Q: The target is the addiction module antidote protein from Ferrovum myxofaciens: MKDRAHDEAMAEMFRDDPGYAIQLLNSILEDGDQSELLITLRQMTKAFGGVQTVAETAHLSTTQLYRTLSPEGNPVLSSLSAILKAMGLRLAVQSVQTPHAHA

The starting binder is a nanobody, numbered sequentially along its chain: QVQLQESGGGLVQAGGSLRLSCAASGSIEDLFRIGWYRQAPGKLRELVAAIYIVDFINYADSVKGRFTISRDNAKNTVYLQMNSLKAEDTAVYYCNAYEIGIVNAENYWGQGTQVTVSS

This is the structural model for those sequences.
């Protein structure tokens, strides 16, 4: 399917430049929408933790993980936190006083 | 800020083994990724093996089953065990560390160590 081929390409790009992936995710949190956020997280699970391992850490099946990170998904905060933690990441809050200079 | 020093390269016959070491000047436990790249003459630098912060390990397809990456956090050292070496494994091998902070990301490279596999 086109979505999976694109996800594979993005995951390869993220493996090569993890900072770019995190910068992109943060940019989506600033200016994007939830469907973009979830798709990017799906691509990051492929890149950094493997879909099986991330699903296990989040206590989801791989099918449930894909559904949670679909454009129509709406994960509860605990699920989002577990998915990020499985990739070595966590949510952080920053002031919106000034634009970030770089990733 | 993090300095990386590779060792263990050299000349080896096909089918042989080498173990590369990468000593870091600081803690490797909190690095987002640490691992090995290689570059053969006339080719682009390519990932060989990497350990991510949550112990996820990624290998290039060409080395799976032959190479093993490991680390010793107490010694701040990463190892690449290379078995069943082939002529196509001939390259300069670089240690690479990728540090991610809230504000920036930093990529650190060693000077490289030559691995030459003779027929």
């Amino acid at each position: 399917m086109k979505d999976r081929a694109h996800d594979e390409a993005m995951a390869e790009m993220f493996r090569d430049d993890p900072g770019y992936a995190i910068q992109l995710l943060n940019s989506i949190l600033e200016d994007g929408d939830q469907s973009e956020l979830l798709i990017t997280l799906r691509q990051m699970t492929k890149a950094f933790g493997g879909v099986q391992t991330v699903a296990e850490t989040a206590h989801l099946s791989t099918t449930q993980l894909y559904r949670t990170l679909s454009p129509e998904g709406n994960p509860v905060l605990s699920s989002l936190s577990a998915i990020l933690k499985a990739m070595g990441l966590r949510l952080a809050v920053q002031s919106v006083q000034t634009p970030h200079a770089h990733a | 800020q993090v300095q990386l020093q590779e060792s263990g390269g050299g000349l080896v016959q096909a089918g042989g083994s080498l173990r590369l070491s990468c000593a870091a000047s600081g803690s490797i436990e909190d690095l987002f990724r640490i691992g090995w790249y290689r570059q053969a003459p006339g080719k682009l630098r390519e990932l060989v093996a990497a350990i991510y912060i949550v112990d996820f390990i990624n290998y290039a397809d060409s080395v799976k089953g032959r190479f093993t990456i490991s680390r010793d956090n107490a010694k701040n050292t990463v190892y690449l065990q290379m078995n069943s070496l082939k002529a196509e494994d001939t390259a300069v091998y670089y240690c690479n560390a990728y540090e991610i902070g809230i504000v920036n990301a930093e990529n650190y490279w060693g000077q490289g160590t030559q691995v030459t596999v003779s027929s």

A: All structures and binding effects here are inferred by computation rather than observed.

Q: With the starting design as the baseline, the first candidate is Y52Q in the binder's CDR2, where the tyrosine rests against target F48. How would it change engagement with the target?

A: It is predicted to weaken engagement. The candidate has no reliable pose, so its contacts cannot be read. A flexible, polar glutamine probably covers the F48 ring less well than another aromatic ring does.

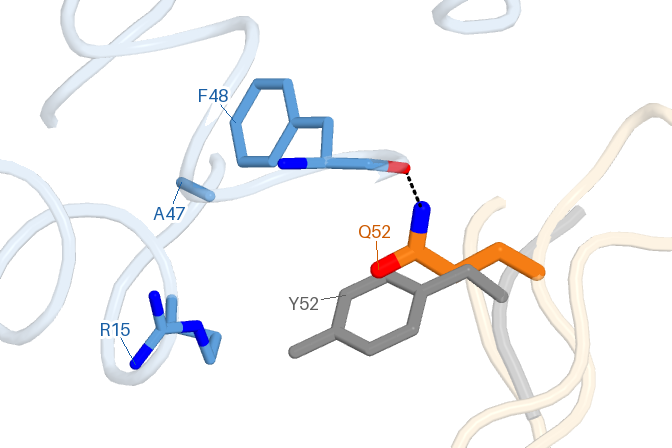
Y52Q is shown near target R15, A47 and F48, with the old side chain gray, the new one orange and target residues blue. The close-ups each come from a single predicted structure, whose polar contacts are dashed; the text counts only contacts that most of the models share.

Q: Binder G101, in CDR3, makes no lasting contact with the target. What is the binding outcome of G101R?

A: A predicted reduction, with no dependable placement on the target. Contacts do not explain this, though glycine may allow a loop shape that arginine disfavors.

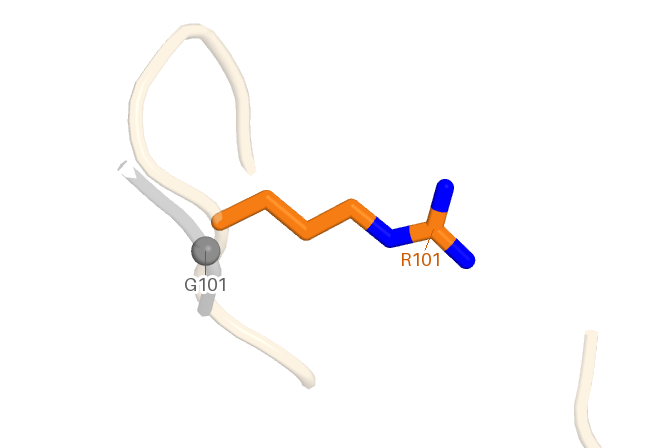
G101R is shown with no target residue near enough to draw.

Q: Binder R33, in CDR1, hydrogen-bonds to the backbone of target R15, and binder Y52 lies against target F48. Does binding survive R33D with Y52W intact?

A: No, it is predicted to weaken, and the pose becomes uncertain. Aspartate cannot donate arginine's hydrogen bond and brings negative charge toward target D16 and D17. That is a plausible cause, but this pair cannot separate the two substitutions.

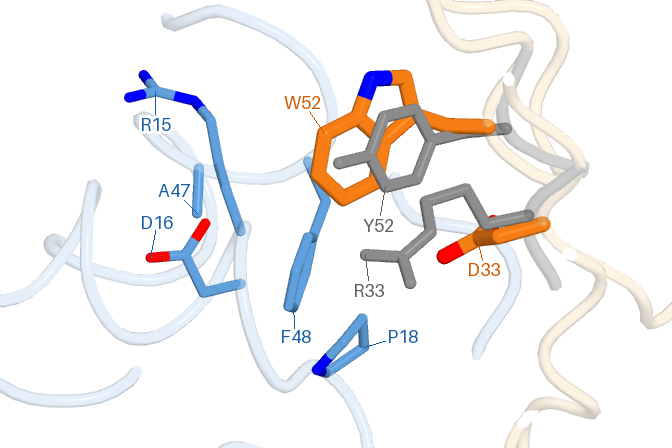
R33D and Y52W are laid onto the earlier design's pose near target R15, D16, P18, A47 and F48.

Q: Binder V54, in CDR2, sits against target M87. How should V54Y rank against the baseline?

A: Below it in predicted binding, with no convincing arrangement of the complex. Tyrosine may be too large for the space beside the helix that carries M87.

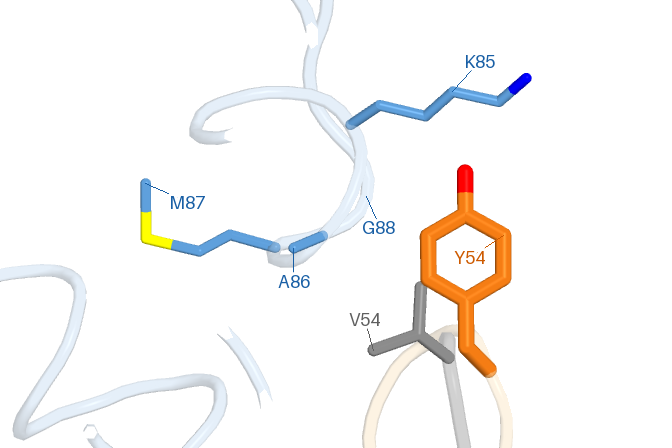
V54Y is laid onto the earlier design's pose near target K85, A86, M87 and G88.

Q: Binder N104, in CDR3, has no stable target contact. Which binds more strongly, N104H or the baseline?

A: The baseline is expected to. The candidate does not settle into a clear pose, and no lost contact accounts for that. An effect on the loop's shape is possible.

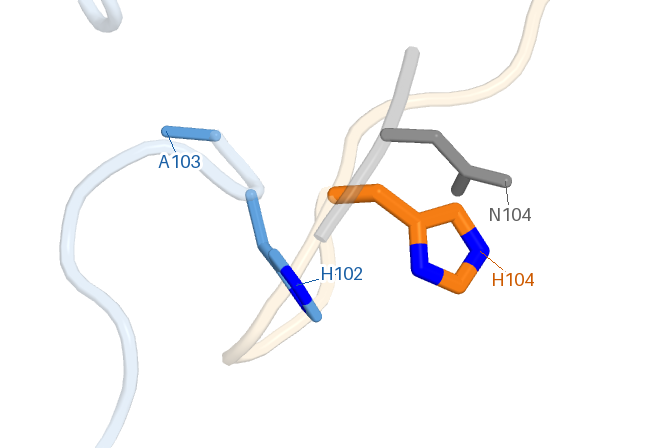
N104H is shown near the target's H102 and A103.

Q: How would V54N, replacing the binder valine that touches target M87, change engagement?

A: It leaves predicted engagement about the same, so the baseline stands. Asparagine keeps the M87 contact and hydrogen-bonds to the backbone of target F48 and A86. Those bonds may only repay the cost of taking an amide out of water. Together with V54Y, this suggests that size matters more here than polarity.

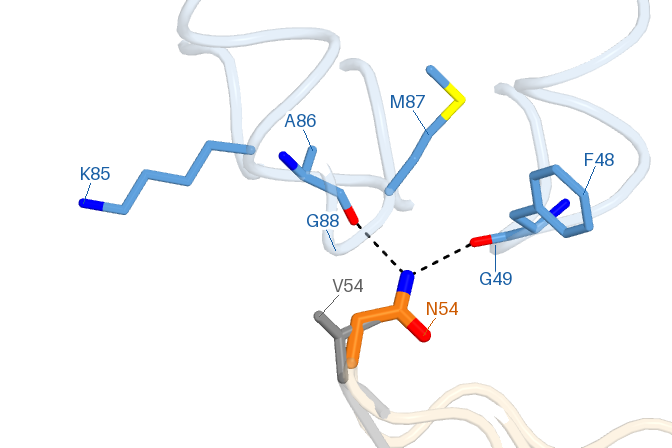
V54N is shown among target F48, G49, K85, A86, M87 and G88.

Q: What is the outcome of R33H, at the binder arginine that bonds to the backbone of target R15?

A: A reduction in predicted binding, without a trustworthy pose. Histidine is shorter and mostly uncharged, so it probably lacks both arginine's reach and its attraction to this acidic stretch of the target.

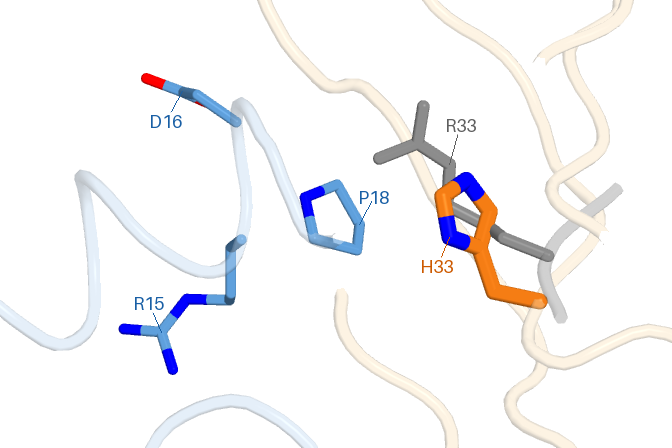
R33H is shown beside target R15, D16 and P18.

Q: Binder I102, in CDR3, has no consistent contact with the target. Does binding survive I102T intact?

A: Yes, it is predicted to stay about level, and the substitution is not kept. Threonine finds no regular partner either, so the position seems to contribute little in this design.

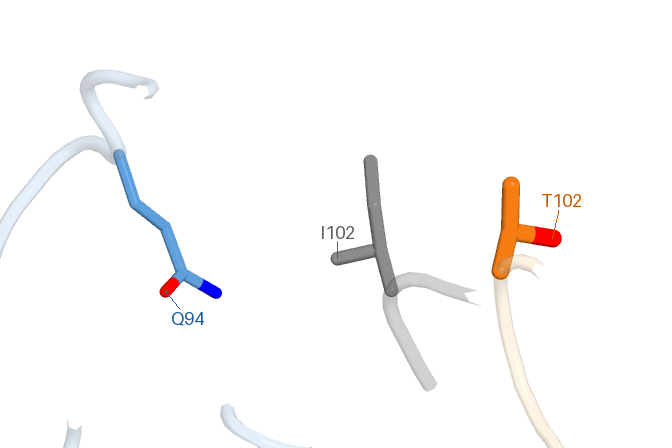
I102T is shown near target Q94.

Q: Binder N58, in CDR2, only grazes target R15. How should N58H rank against the baseline?

A: Far above it in predicted binding, and it becomes the new baseline. Histidine both lies against R15 and hydrogen-bonds to it. Elsewhere, binder R33 gains a bond to the backbone of target D16, and framework Y37 also bonds to D16. A neutral histidine offers arginine a flat face and a hydrogen-bond acceptor, which may seat the binder better along this helix.

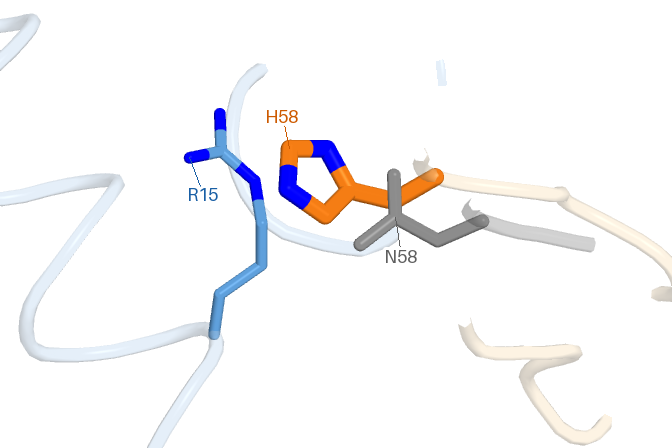
N58H is shown beside target R15.

Q: Binder H58 now presses against target R15 and bonds to it. Which binds more strongly, H58Q or the baseline?

A: The baseline, by a wide predicted margin, and the candidate's placement is unresolved. Glutamine can form hydrogen bonds, as the original asparagine can, so the advantage of histidine probably lies in its rigid ring.

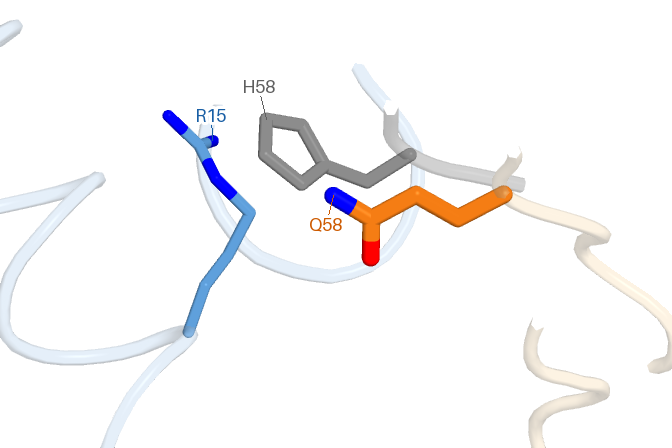
H58Q is shown beside target R15.

Q: Binder R33 bonds to the backbone of target R15 and D16. Binder Y98, in CDR3, covers target D17, P18 and G19, bonding to D17 and the G19 backbone. How would R33W with Y98S change engagement?

A: It is predicted to weaken engagement greatly, leaving no credible pose. Tryptophan replaces arginine's charge with bulk, and serine is probably too short to cover what tyrosine does. Either or both could be responsible.

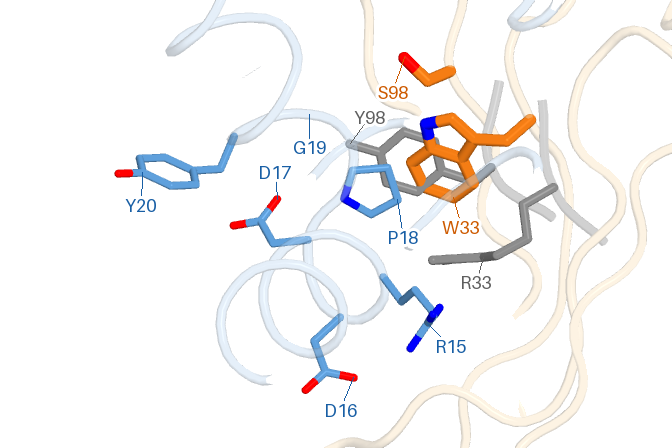
R33W and Y98S are shown near target R15, D16, D17, P18, G19 and Y20.

Q: In this baseline, binder Y52 touches target R15 and F48 and bonds to the R15 backbone. What is the outcome of Y52W alone?

A: No meaningful shift in predicted binding, so the baseline stays. Tryptophan keeps only the F48 contact. Binder F32 gains target G88 and L89, and binder R33 gains target P18. Meanwhile, the bonds from binder R33 and Y37 to target D16 disappear, as does the one from binder Y98 to the target's G19 backbone.

The larger ring seems to trade hydrogen bonds for packing about evenly. This also casts suspicion on R33D in the earlier pair, although that candidate lacked H58.

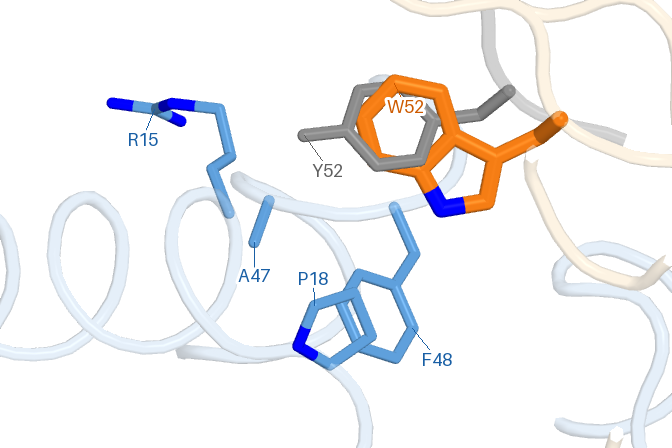
Y52W is shown near target R15, P18, A47 and F48.

Q: Binder Y52 contacts target R15 and F48, and binder H58 lies against and bonds to target R15. Does binding survive Y52M with H58Q intact?

A: No, it is predicted to weaken sharply, with no well-defined pose. H58Q alone already gives a large loss, so this says little about methionine at position 52.

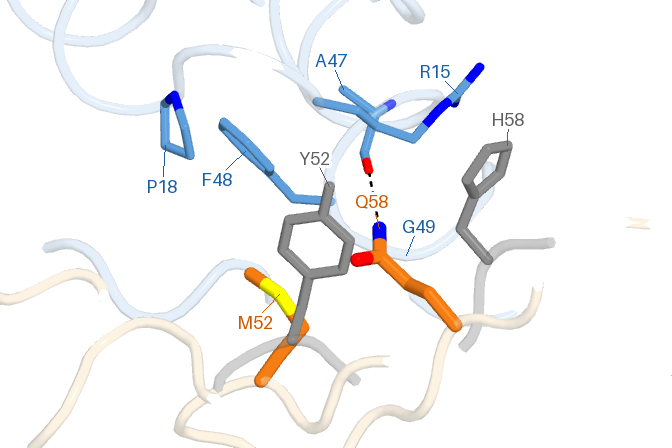
Y52M and H58Q are shown near target R15, P18, A47, F48 and G49.

Q: The next candidate pairs Y52W with V54T, replacing the binder tyrosine against target R15 and F48 and the valine against target M87. How should it rank?

A: Above the baseline in predicted binding, and both substitutions carry forward. W52 rests on target F48, while T54 only brushes target K85, A86, M87 and G88. Binder F32 leaves target P18 for G88 and L89, binder R33 picks up P18, and the bonds from R33 and Y37 to target D16 are lost.

Since Y52W alone is level, V54T appears to make the difference, at least alongside tryptophan. Threonine keeps valine's size and adds a hydroxyl that may suit the backbone at this helix end, but such light contacts do not establish the reason.

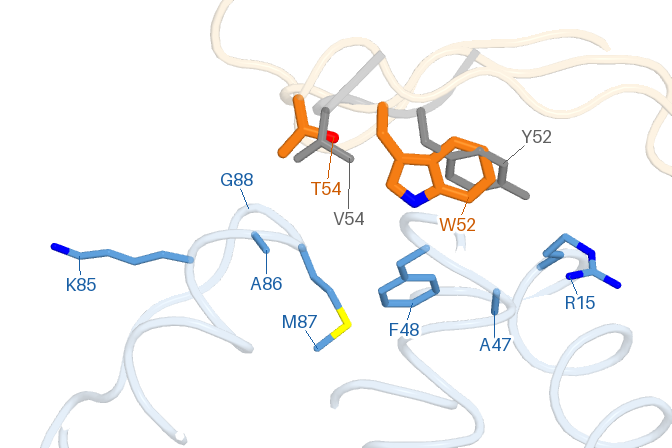
Y52W and V54T are shown near target R15, A47, F48, K85, A86, M87 and G88.

Q: Binder F56, in CDR2, lies across target F48, G49 and G50. Which binds more strongly, F56L or the baseline?

A: The baseline is predicted to bind far more strongly. Leucine retains only G49. Binder F32 gains target P18 and I22, and binder Y37 regains its bond to target D16, but these do not compensate. Glycines leave the backbone exposed, and a flat ring probably covers both that surface and F48 better than a branched chain can.

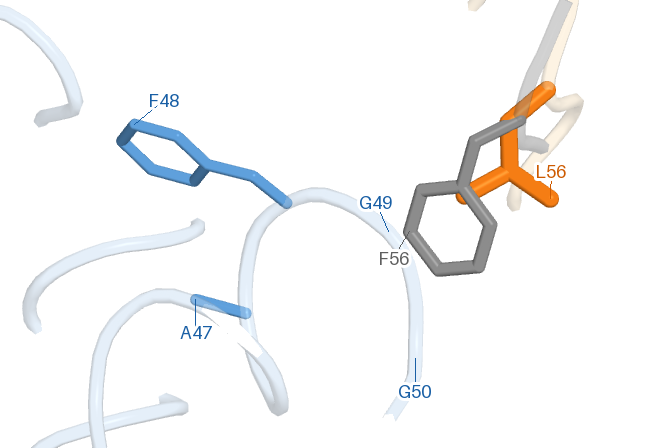
F56L is shown near target A47, F48, G49 and G50.

Q: Binder A105, in CDR3, makes only glancing contact with target G19. How would A105V change engagement?

A: It is predicted to strengthen engagement, and the substitution is kept. Valine reaches target I22, probably adding nonpolar contact with the helix where alanine falls short.

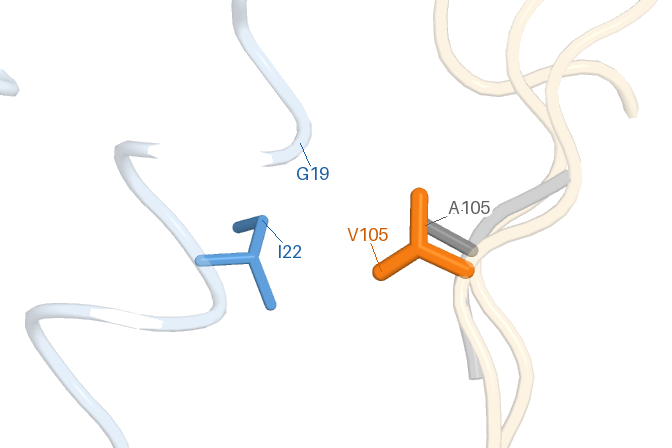
A105V is shown beside target G19 and I22.

Q: Which design is best overall?

A: The one carrying Y52W, V54T, N58H and A105V. Its predicted binding is far better than the start's, and its interface is modelled with confidence.

Its sequence is: QVQLQESGGGLVQAGGSLRLSCAASGSIEDLFRIGWYRQAPGKLRELVAAIWITDFIHYADSVKGRFTISRDNAKNTVYLQMNSLKAEDTAVYYCNAYEIGIVNVENYWGQGTQVTVSS

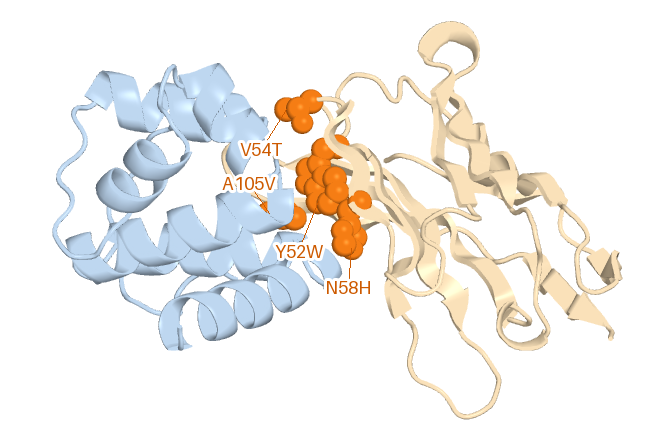
The whole final complex is shown with the target pale blue, the binder pale orange and the side chains that differ from the start as orange spheres.

Q: What does this target want from a binder?

A: The predictions favor aromatic rings around target F48, supplied by binder F32, F56 and a tryptophan or tyrosine at 52. At target R15 they favor binder histidine 58, which in the final model packs against it, as does framework L47, but no longer hydrogen-bonds to it. Binder R33 and Y37 bond to the backbone of target R15 and D16, respectively. Binder Y98 covers target P18 and G19, though it is never substituted alone.

Target I22 suits branched nonpolar side chains, here binder I100 and V105. Beside target M87, binder position 54 appears to need a compact residue, with threonine favored when paired with W52.

The predictions disfavor replacing binder R33, glutamine at 52 or 58, leucine at 56 and tyrosine at 54. They also disfavor G101R and N104H, so a CDR3 residue without a steady target contact is not necessarily free to change.